# Side-chain swaps in a nanobody against a carboxymuconolactone decarboxylase family protein

The target was a carboxymuconolactone decarboxylase family protein from the Terrabacteria group.

Target sequence: MSDDRYGRGKERFLEVHDEKALATVESLGDLGRAIVEFAYGDVYSRPGLTLRDREIAAVAALVATGRSSQIPQHLRASLKAGLTPDELREIILQTATIAGFPPAMNAMSTLKTVLGPES

Starting nanobody, numbered sequentially along the chain: QLQLVESGGGLVQAGGSMRLSCAASGTVKIEYMGWHRQAPGKQRELVARIIESYTLYDDSVKGRFTISRDNTKNTVYLQMNSLKVEDTAVYYCAALAKGSRSRRGEYNYWGQGTQVTVSS

Structure prediction before any mutation:
């Protein structure tokens, strides 16, 4: 059987995110294919860390590098993976020890928005 | 420490509506609650979760089911509209207690389940 990186990647992507997010990623052409195959088909599909663990790493990295546009989606993915709001606050605090206060403040504000009610 | 009691299940025709309730009693504070379901011969699957005001739904029920919470009664509801035969399952209420460590969406408390049967 051939290795189906894309099929495995889509399945894993949907465990982490949702159909709307997948559609957005797939609209990115070759970049979208690379995200699905490499990030989700290869890296997220490795057995060494759980999805929970991988979202901890992802949130920390996004916060530390200031990738503001991707933070909300991964906070939602973290909640889906079973991380709690208190745990997300701890991750953001931990990230501040390396990345400083401004990125952590932005992430804390984003978390409040994600946890707030949808109008 | 915490008990979860589901109610509201039963028989309903396809296209119909049903509301499930889950009352939590006990002394522990709840971090989040959710509904899972298990159809015969299938694995238990997430239906909906509520964390503070954030709600999350499985794609198969988005737009048809609504999870909500009444904090004054420590009760979570699942409003199920436009029911399909495929929604037939035992529905379980689940909760994660505050201060617990969760692994891959695991809960430390589960109800006994309530049967929902959707007939065509």
């Amino acid at each position: 059987m051939s290795d189906d990186r894309y099929g495995r990647g889509k399945e894993r992507f949907l465990e982490v995110h949702d159909e709307k997010a997948l559609a957005t990623v797939e609209s990115l052409g070759d970049l979208g294919r690379a995200i699905v195959e490499f990030a989700y088909g290869d890296v997220y599909s490795r057995p060494g860390l759980t999805l929970r663990d991988r979202e901890i790493a992802a949130v920390a990295a996004l916060v530390a590098t200031g990738r503001s546009s991707q933070i909300p989606q991964h906070l939602r993915a973290s909640l889906k993976a079973g991380l709690t709001p208190d745990e997300l606050r701890e991750i953001i605090l931990q990230t501040a020890t390396i990345a400083g206060f401004p990125p952590a403040m932005n992430a804390m504000s984003t978390l409040k928005t994600v946890l707030g009610p949808e109008s | 420490q915490l008990q979860l009691v589901e109610s509201g299940g039963g028989l309903v025709q396809a296209g119909g509506s049903m509301r499930l309730s889950c009352a939590a009693s006990g002394t522990v504070k709840i971090e989040y609650m959710g509904w899972h379901r298990q159809a015969p011969g299938k694995q238990r699957e997430l239906v909906a979760r509520i964390i503070e005001s954030y709600t999350l739904y499985d794609d198969s029920v988005k737009g048809r089911f609504t999870i909500s919470r009444d904090n004054t009664k420590n009760t979570v509801y699942l409003q199920m509209n436009s029911l399909k035969v495929e929604d037939t399952a035992v529905y379980y209420c689940a909760a994660l207690a505050k201060g617990s460590r969760s692994r891959r969406g695991e809960y430390n408390y589960w109800g006994q389940g309530t049967q929902v049967t959707v007939s065509s």

Every structure and binding outcome described here was computed, not measured.

## Trial 1: Y32F, E52D, S102T

Before these swaps, binder Y32 in CDR1 lay against target T84, and binder E52 in CDR2 formed a salt bridge with target R89. Binder Y32 and S102 (CDR3) both hydrogen-bonded to the backbone of target G82, and the S102 backbone bonded to target R52.

With Y32F, E52D and S102T introduced, predicted affinity fell, so the starting design remained the parent sequence. No reliable complex emerged. Losing the tyrosine hydroxyl or shortening the acid may have broken polar links.

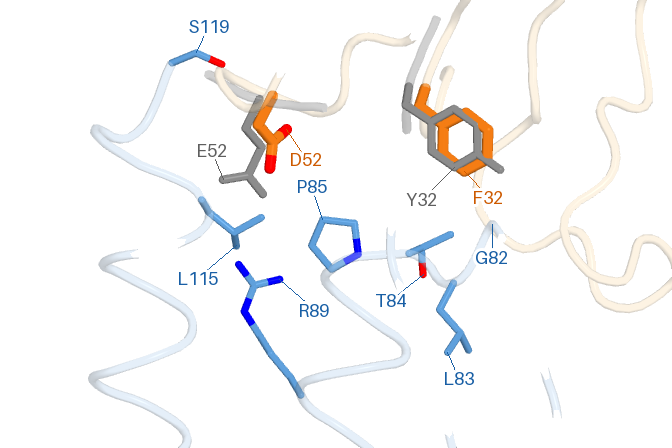
E52D and Y32F near target G82, T84 and R89, with old side chains gray, new ones orange and target residues blue. In every panel, a dashed line is a polar contact in that particular model; the text goes by what most predictions agree on, which may be fewer bonds.

## Trial 2: E52Y

This swap replaced only binder E52, the salt-bridge partner of target R89.

Relative to the parent sequence, E52Y made a better predicted binder, and it was carried forward. Y52 packed against target P85, L115 and E118 and hydrogen-bonded to R89 and E118. Neighboring binder S53 gained contacts with target L115 and G116, while binder R49 and D59 lost hydrogen bonds to target K80 and E19, respectively. Tyrosine probably suited this mixed patch because its ring covered nonpolar surface while its hydroxyl could still engage charged groups.

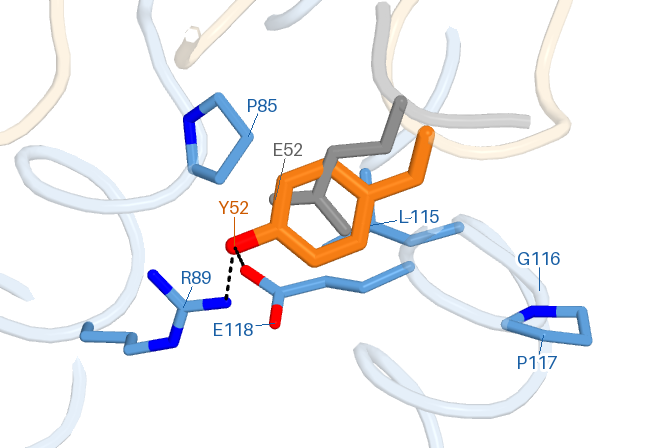
E52Y among target P85, R89, L115 and E118.

## Trial 3: L56Q, R104E

Binder L56 in CDR2 had rested on target K80, and binder R104 in CDR3 on the like-charged target R52.

The binder with L56Q and R104E was expected to bind less avidly than the parent sequence, which was retained. Q56 still met target K80, but E104 found no lasting partner, so reversing the charge produced no salt bridge. Glutamine may also have matched the lysine's hydrocarbon stem less well than leucine did.

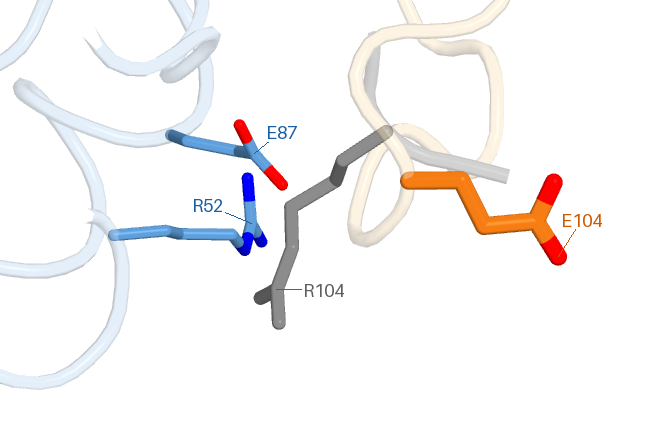
R104E with target R52 and E87.

## Trial 4: S53W, S102G, R103S

Binder S53 had hydrogen-bonded to the backbone of target L115 and P117 and lain against G116. Binder S102 and R103 had no consistent contacts.

Edited by S53W, S102G and R103S, the binder was predicted to bind about as strongly, and the swaps were not kept. W53 preserved the backbone bond to target L115 and covered L115 through P117, G102 grazed target E87, and S103 stayed free. Binder Y52 lost its packing with target E118, and binder Y54 its backbone bond to L115, perhaps offsetting the larger ring's gains.

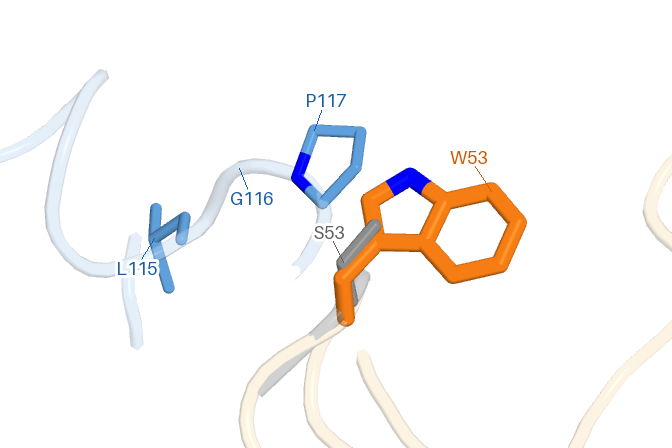
S53W beside target L115, G116 and P117.

## Trial 5: K29N, Y54D, L96T

Binder Y54 in CDR2 had packed against target R76 and L79 and shared a backbone hydrogen bond with L115. Binder L96 in CDR3 only brushed target T84, and K29 in CDR1 had no regular partner.

With K29N, Y54D and L96T introduced, computed affinity fell sharply, and the parent sequence stood. The variant could not be placed with confidence. Exchanging a packed ring for a small acid seemed the likeliest cause, although that swap was never tested alone.

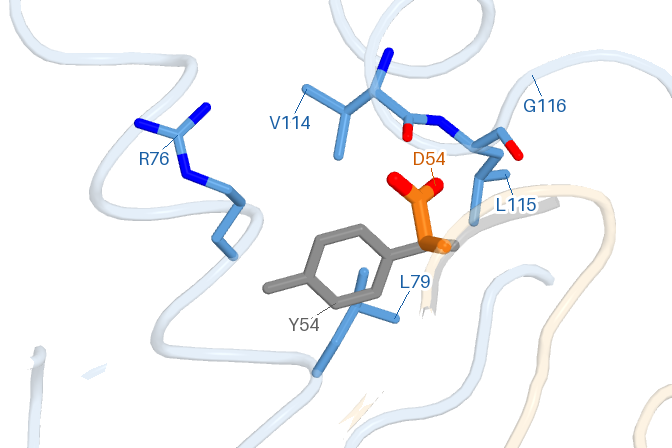
Y54D near target R76, L79 and L115, with the variant laid onto the earlier pose.

## Trial 6: K29G, Y32I, R104G

Binder Y32 had contacted target T84 and binder R104 had leaned on target R52, while binder K29 was unengaged.

Relative to the parent sequence, K29G, Y32I and R104G made a roughly equivalent predicted binder and were not adopted. I32 still packed against target T84, G104 skimmed target R52 and G82, and binder K98 lost a salt bridge to target D86. Position 32 apparently did not require a ring, and relief of charge repulsion at 104 may have balanced the lost contacts.

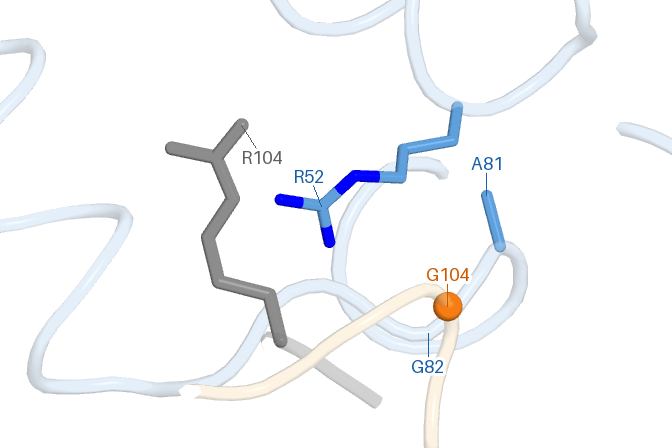
R104G near target R52, A81 and G82, with the old binder laid onto the new pose.

## Trial 7: Y52K

Binder Y52 had covered target P85, L115 and E118 while hydrogen-bonding to R89 and E118.

The binder with Y52K was expected to bind less avidly than the parent sequence, so tyrosine stayed. No dependable binding arrangement was found. Lysine probably lacked the ring's broad packing face, and it would have brought positive charge toward target R89.

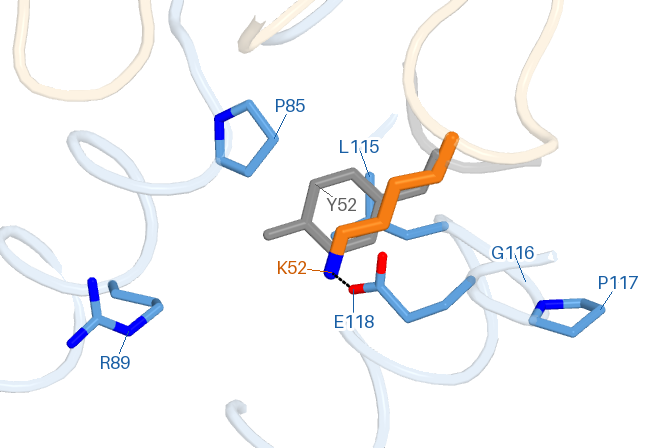
Y52K among target P85, R89, L115 and E118.

## Trial 8: K29N, S53R, L56D

Binder S53 had run alongside target L115 through P117, binder L56 had rested on target K80, and binder K29 had no stable contact.

Edited by K29N, S53R and L56D, the binder was predicted to bind far less strongly and was set aside. Its position on the target was uncertain. As in trial 3, a polar replacement for L56 accompanied a loss, suggesting that nonpolar contact mattered there, though arginine at 53 could also have contributed.

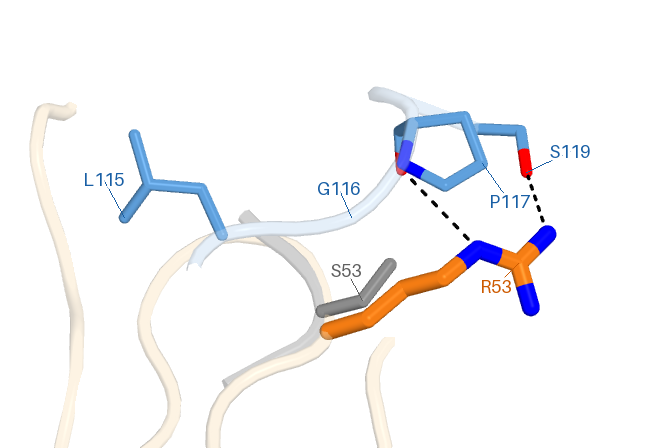
S53R beside target L115, G116, P117 and S119.

## Trial 9: K29S, S53F, G99S

These swaps again changed the free binder K29 and binder S53, which bordered target L115 through P117. Binder G99 in CDR3 had lightly touched target D86.

With K29S, S53F and G99S introduced, modelled affinity dropped steeply, leaving the parent sequence unchanged. There was no trustworthy structure to explain why. Bulk at 53 was an incomplete explanation, since tryptophan had been tolerated in trial 4. The loop may instead have needed glycine's backbone freedom at 99.

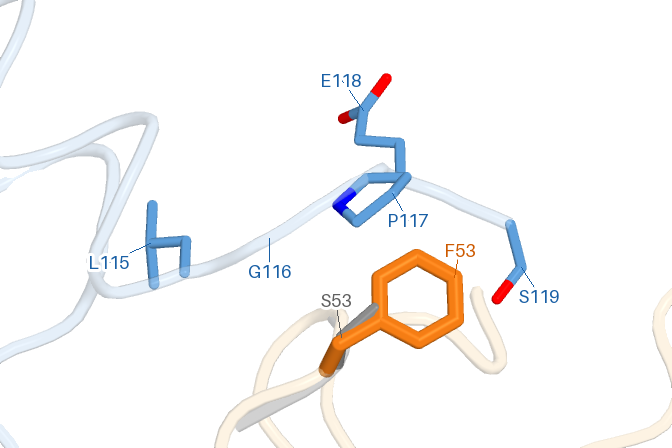
S53F beside target L115 through S119, with the variant laid onto the earlier pose.

## Trial 10: Y52D, G99Y, R104K

Binder Y52 had engaged target P85, R89, L115 and E118. Binder G99 grazed target D86, and binder R104 lay against target R52.

Relative to the parent sequence, Y52D, G99Y and R104K made a much poorer predicted binder, and none was kept. No convincing complex formed in the model. Removing the ring at 52 and crowding position 99 were both plausible causes, but their effects could not be separated.

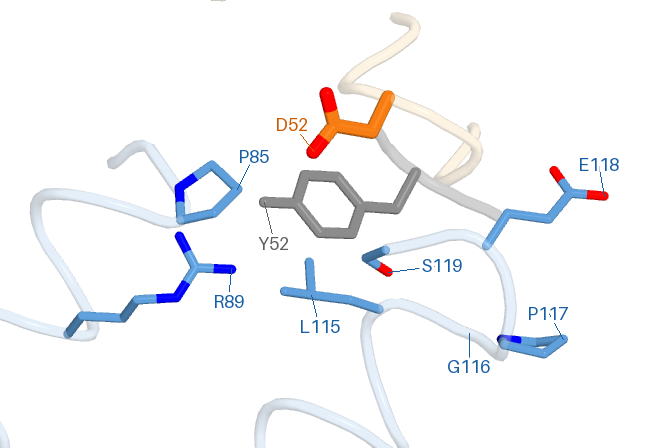
Y52D among target P85, R89, L115 and E118.

## Trial 11: R49G, G105E

Binder R49 in CDR2 had made only glancing contact with target L79 and G82, as had binder G105 in CDR3 with G82.

The binder with R49G and G105E was expected to bind far less avidly than the parent sequence and was discarded. Its placement was unresolved, and such light contacts did not explain so large a loss. R49 may have supported the surrounding loops, or glutamate may not have fitted at 105.

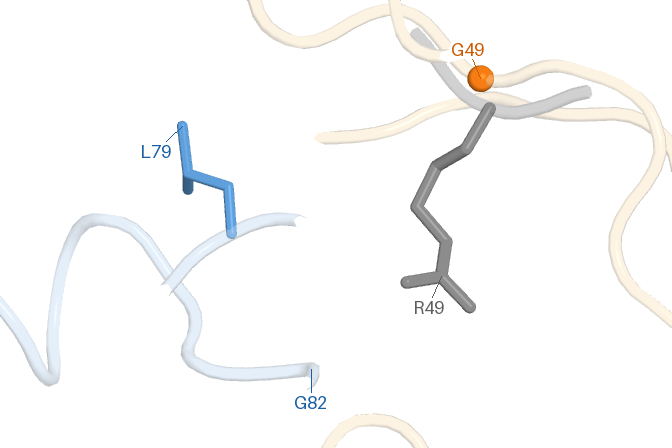
R49G near target L79 and G82.

## Trial 12: E31Q, Y32I, R103S

Binder E31 in CDR1 had packed against target T84 and P85 and hydrogen-bonded to the backbone of D86, close to that residue's negative charge. Binder Y32 touched target T84, and binder R103 was unengaged.

Edited by E31Q, Y32I and R103S, the binder was predicted to bind more strongly and became the parent sequence. Q31 packed against target D86 and bonded to both its backbone and side chain. I32 covered target T84 and P85, and S103 brushed E87. Binder L96 gained packing with target T84, binder G99 gained a bond to D86, and binder K98 moved its salt bridge from D86 to E118. Removing repulsion at 31 was the likeliest benefit, since the other two swaps had appeared in neutral trials, but no variant isolated it.

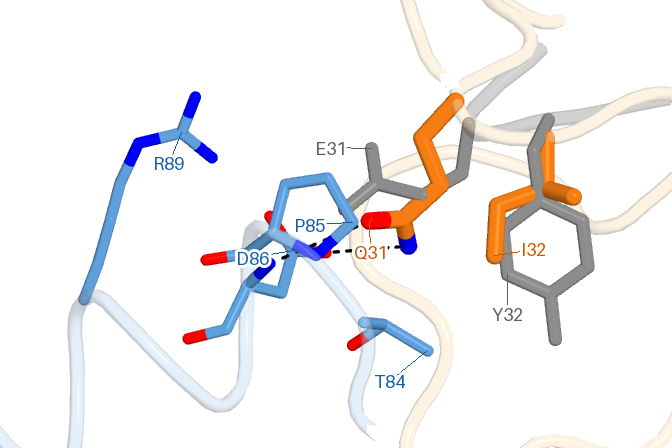
E31Q and Y32I beside target T84, P85, D86 and R89.

## Trial 13: I51V, Y52E

Binder I51 in CDR2 had sat against target L79 and P85. Binder Y52 covered target P85, L115, P117 and E118 and hydrogen-bonded to R89.

With I51V and Y52E introduced, predicted affinity fell greatly, and both swaps were dropped. The model did not settle on a binding mode. Glutamate at 52 had been workable in the starting design, so the large loss may have reflected trimming nonpolar surface from adjacent positions at once.

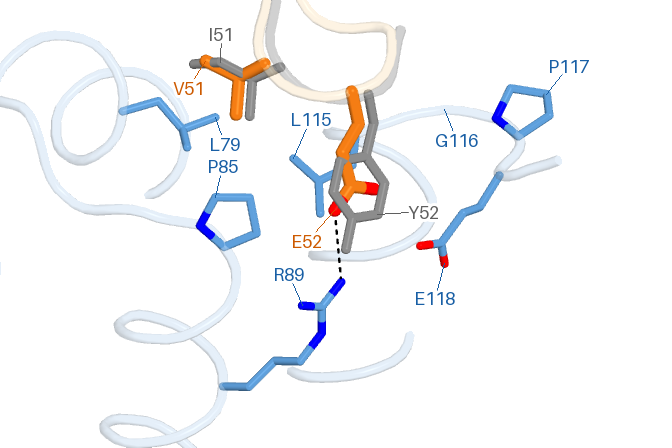
Y52E and I51V near target L79, P85, R89 and L115.

## Trial 14: S102G, R104K

In the current parent sequence, binder S102 only skimmed target E87, and binder R104 had no persistent contact.

S102G and R104K made a far better predicted binder, and both were carried forward. The G102 backbone hydrogen-bonded to target E87, and K104 packed against target A81. Binder R49 regained its bond to the target K80 backbone. Binder Q31 traded its bond to the target D86 side chain for bonding and packing with T84, while binder I32 lost its packing. Glycine may have let CDR3 settle where lysine could pack. Each swap had appeared earlier in other combinations without a gain, so neither could take sole credit.

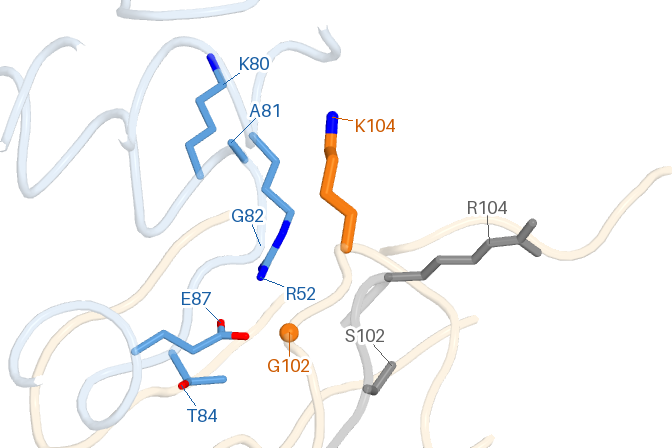
S102G and R104K near target R52, A81 and E87, with the old binder laid onto the new pose.

## Trial 15: Q31E, Y52E, K98S

Binder Q31 had bonded to target T84 and D86. Binder Y52 covered target P85, L115 and E118 and bonded to R89 and S119. Binder K98 in CDR3 formed a salt bridge with target D86, near the like-charged R89.

The binder with Q31E, Y52E and K98S was expected to bind much less avidly, and the parent sequence was retained. No credible pose was obtained. Besides removing the ring, these swaps put acids near target D86 and E118 and withdrew a countercharge, which probably increased repulsion.

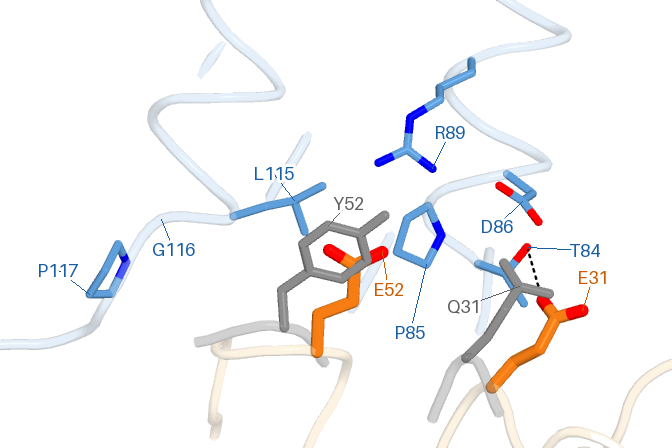
Y52E and Q31E near target T84, P85, D86, R89 and L115.

## Trial 16: K104G

This swap removed the side chain of binder K104, which had rested on target A81.

Edited by K104G, the binder was predicted to bind less strongly, so lysine stayed. G104 made no lasting contact. Binder R49 and S103 lost bonds to the backbone of target L79 and G82, respectively, and binder R101 came away from target R52. New contacts from binder I32, Y52 and G99 evidently did not compensate. Lysine seemed to steady this particular CDR3 arrangement, as glycine had been tolerated in the earlier loop of trial 6.

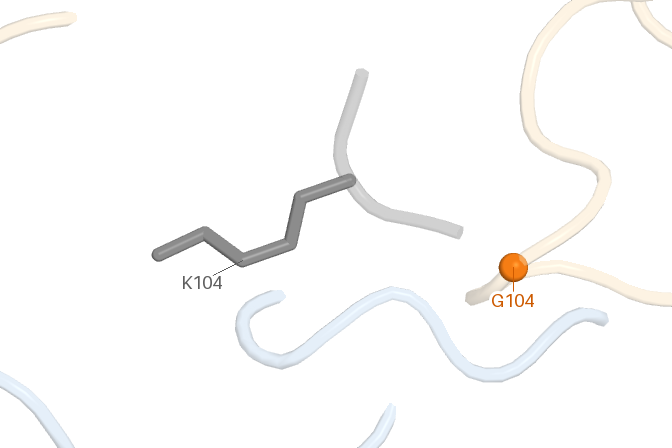
K104G with the old binder laid onto the new pose and no target residue close enough to draw.

## The final design and what the predictions favored

The best design came from trial 14. It carried E31Q, Y32I, E52Y, S102G, R103S and R104K and was predicted to bind far better than the start, with a confidently modelled interface.

Final sequence: QLQLVESGGGLVQAGGSMRLSCAASGTVKIQIMGWHRQAPGKQRELVARIIYSYTLYDDSVKGRFTISRDNTKNTVYLQMNSLKVEDTAVYYCAALAKGSRGSKGEYNYWGQGTQVTVSS

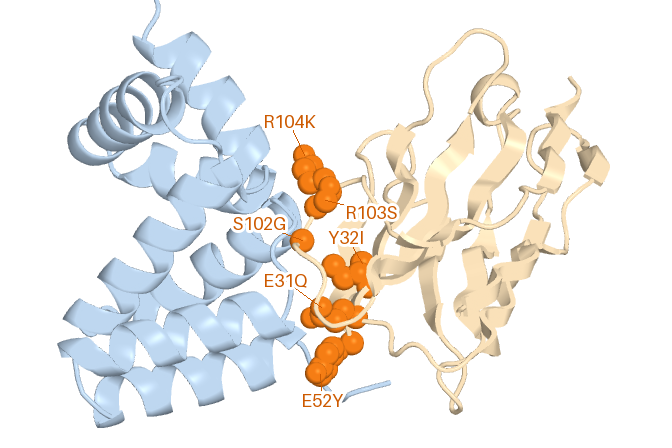
The whole final complex, with the target pale blue, the binder pale orange and side chains that differ from the start as orange spheres.

The predictions favored a CDR2 that covered target L79, P85 and L115. Tyrosine at binder position 52 had the clearest support, combining ring packing with a hydrogen bond to target R89. Around it, binder I51, Y54 and L56 supplied nonpolar surface, while R49 and S53 bonded to the target backbone.

Near target D86, they favored neutral, polar glutamine at binder position 31, with K98 as a countercharge. The preferred CDR3 had glycine at 102 and serine at 103, whose backbones bonded to target E87 and G82, and lysine at 104 against target A81.

Single swaps argued against lysine at binder position 52 and, in the final loop, glycine at 104. With less certainty, combined swaps argued against acids at 31, 52 and 54, polar residues at 56, and replacing binder R49, G99 or G105.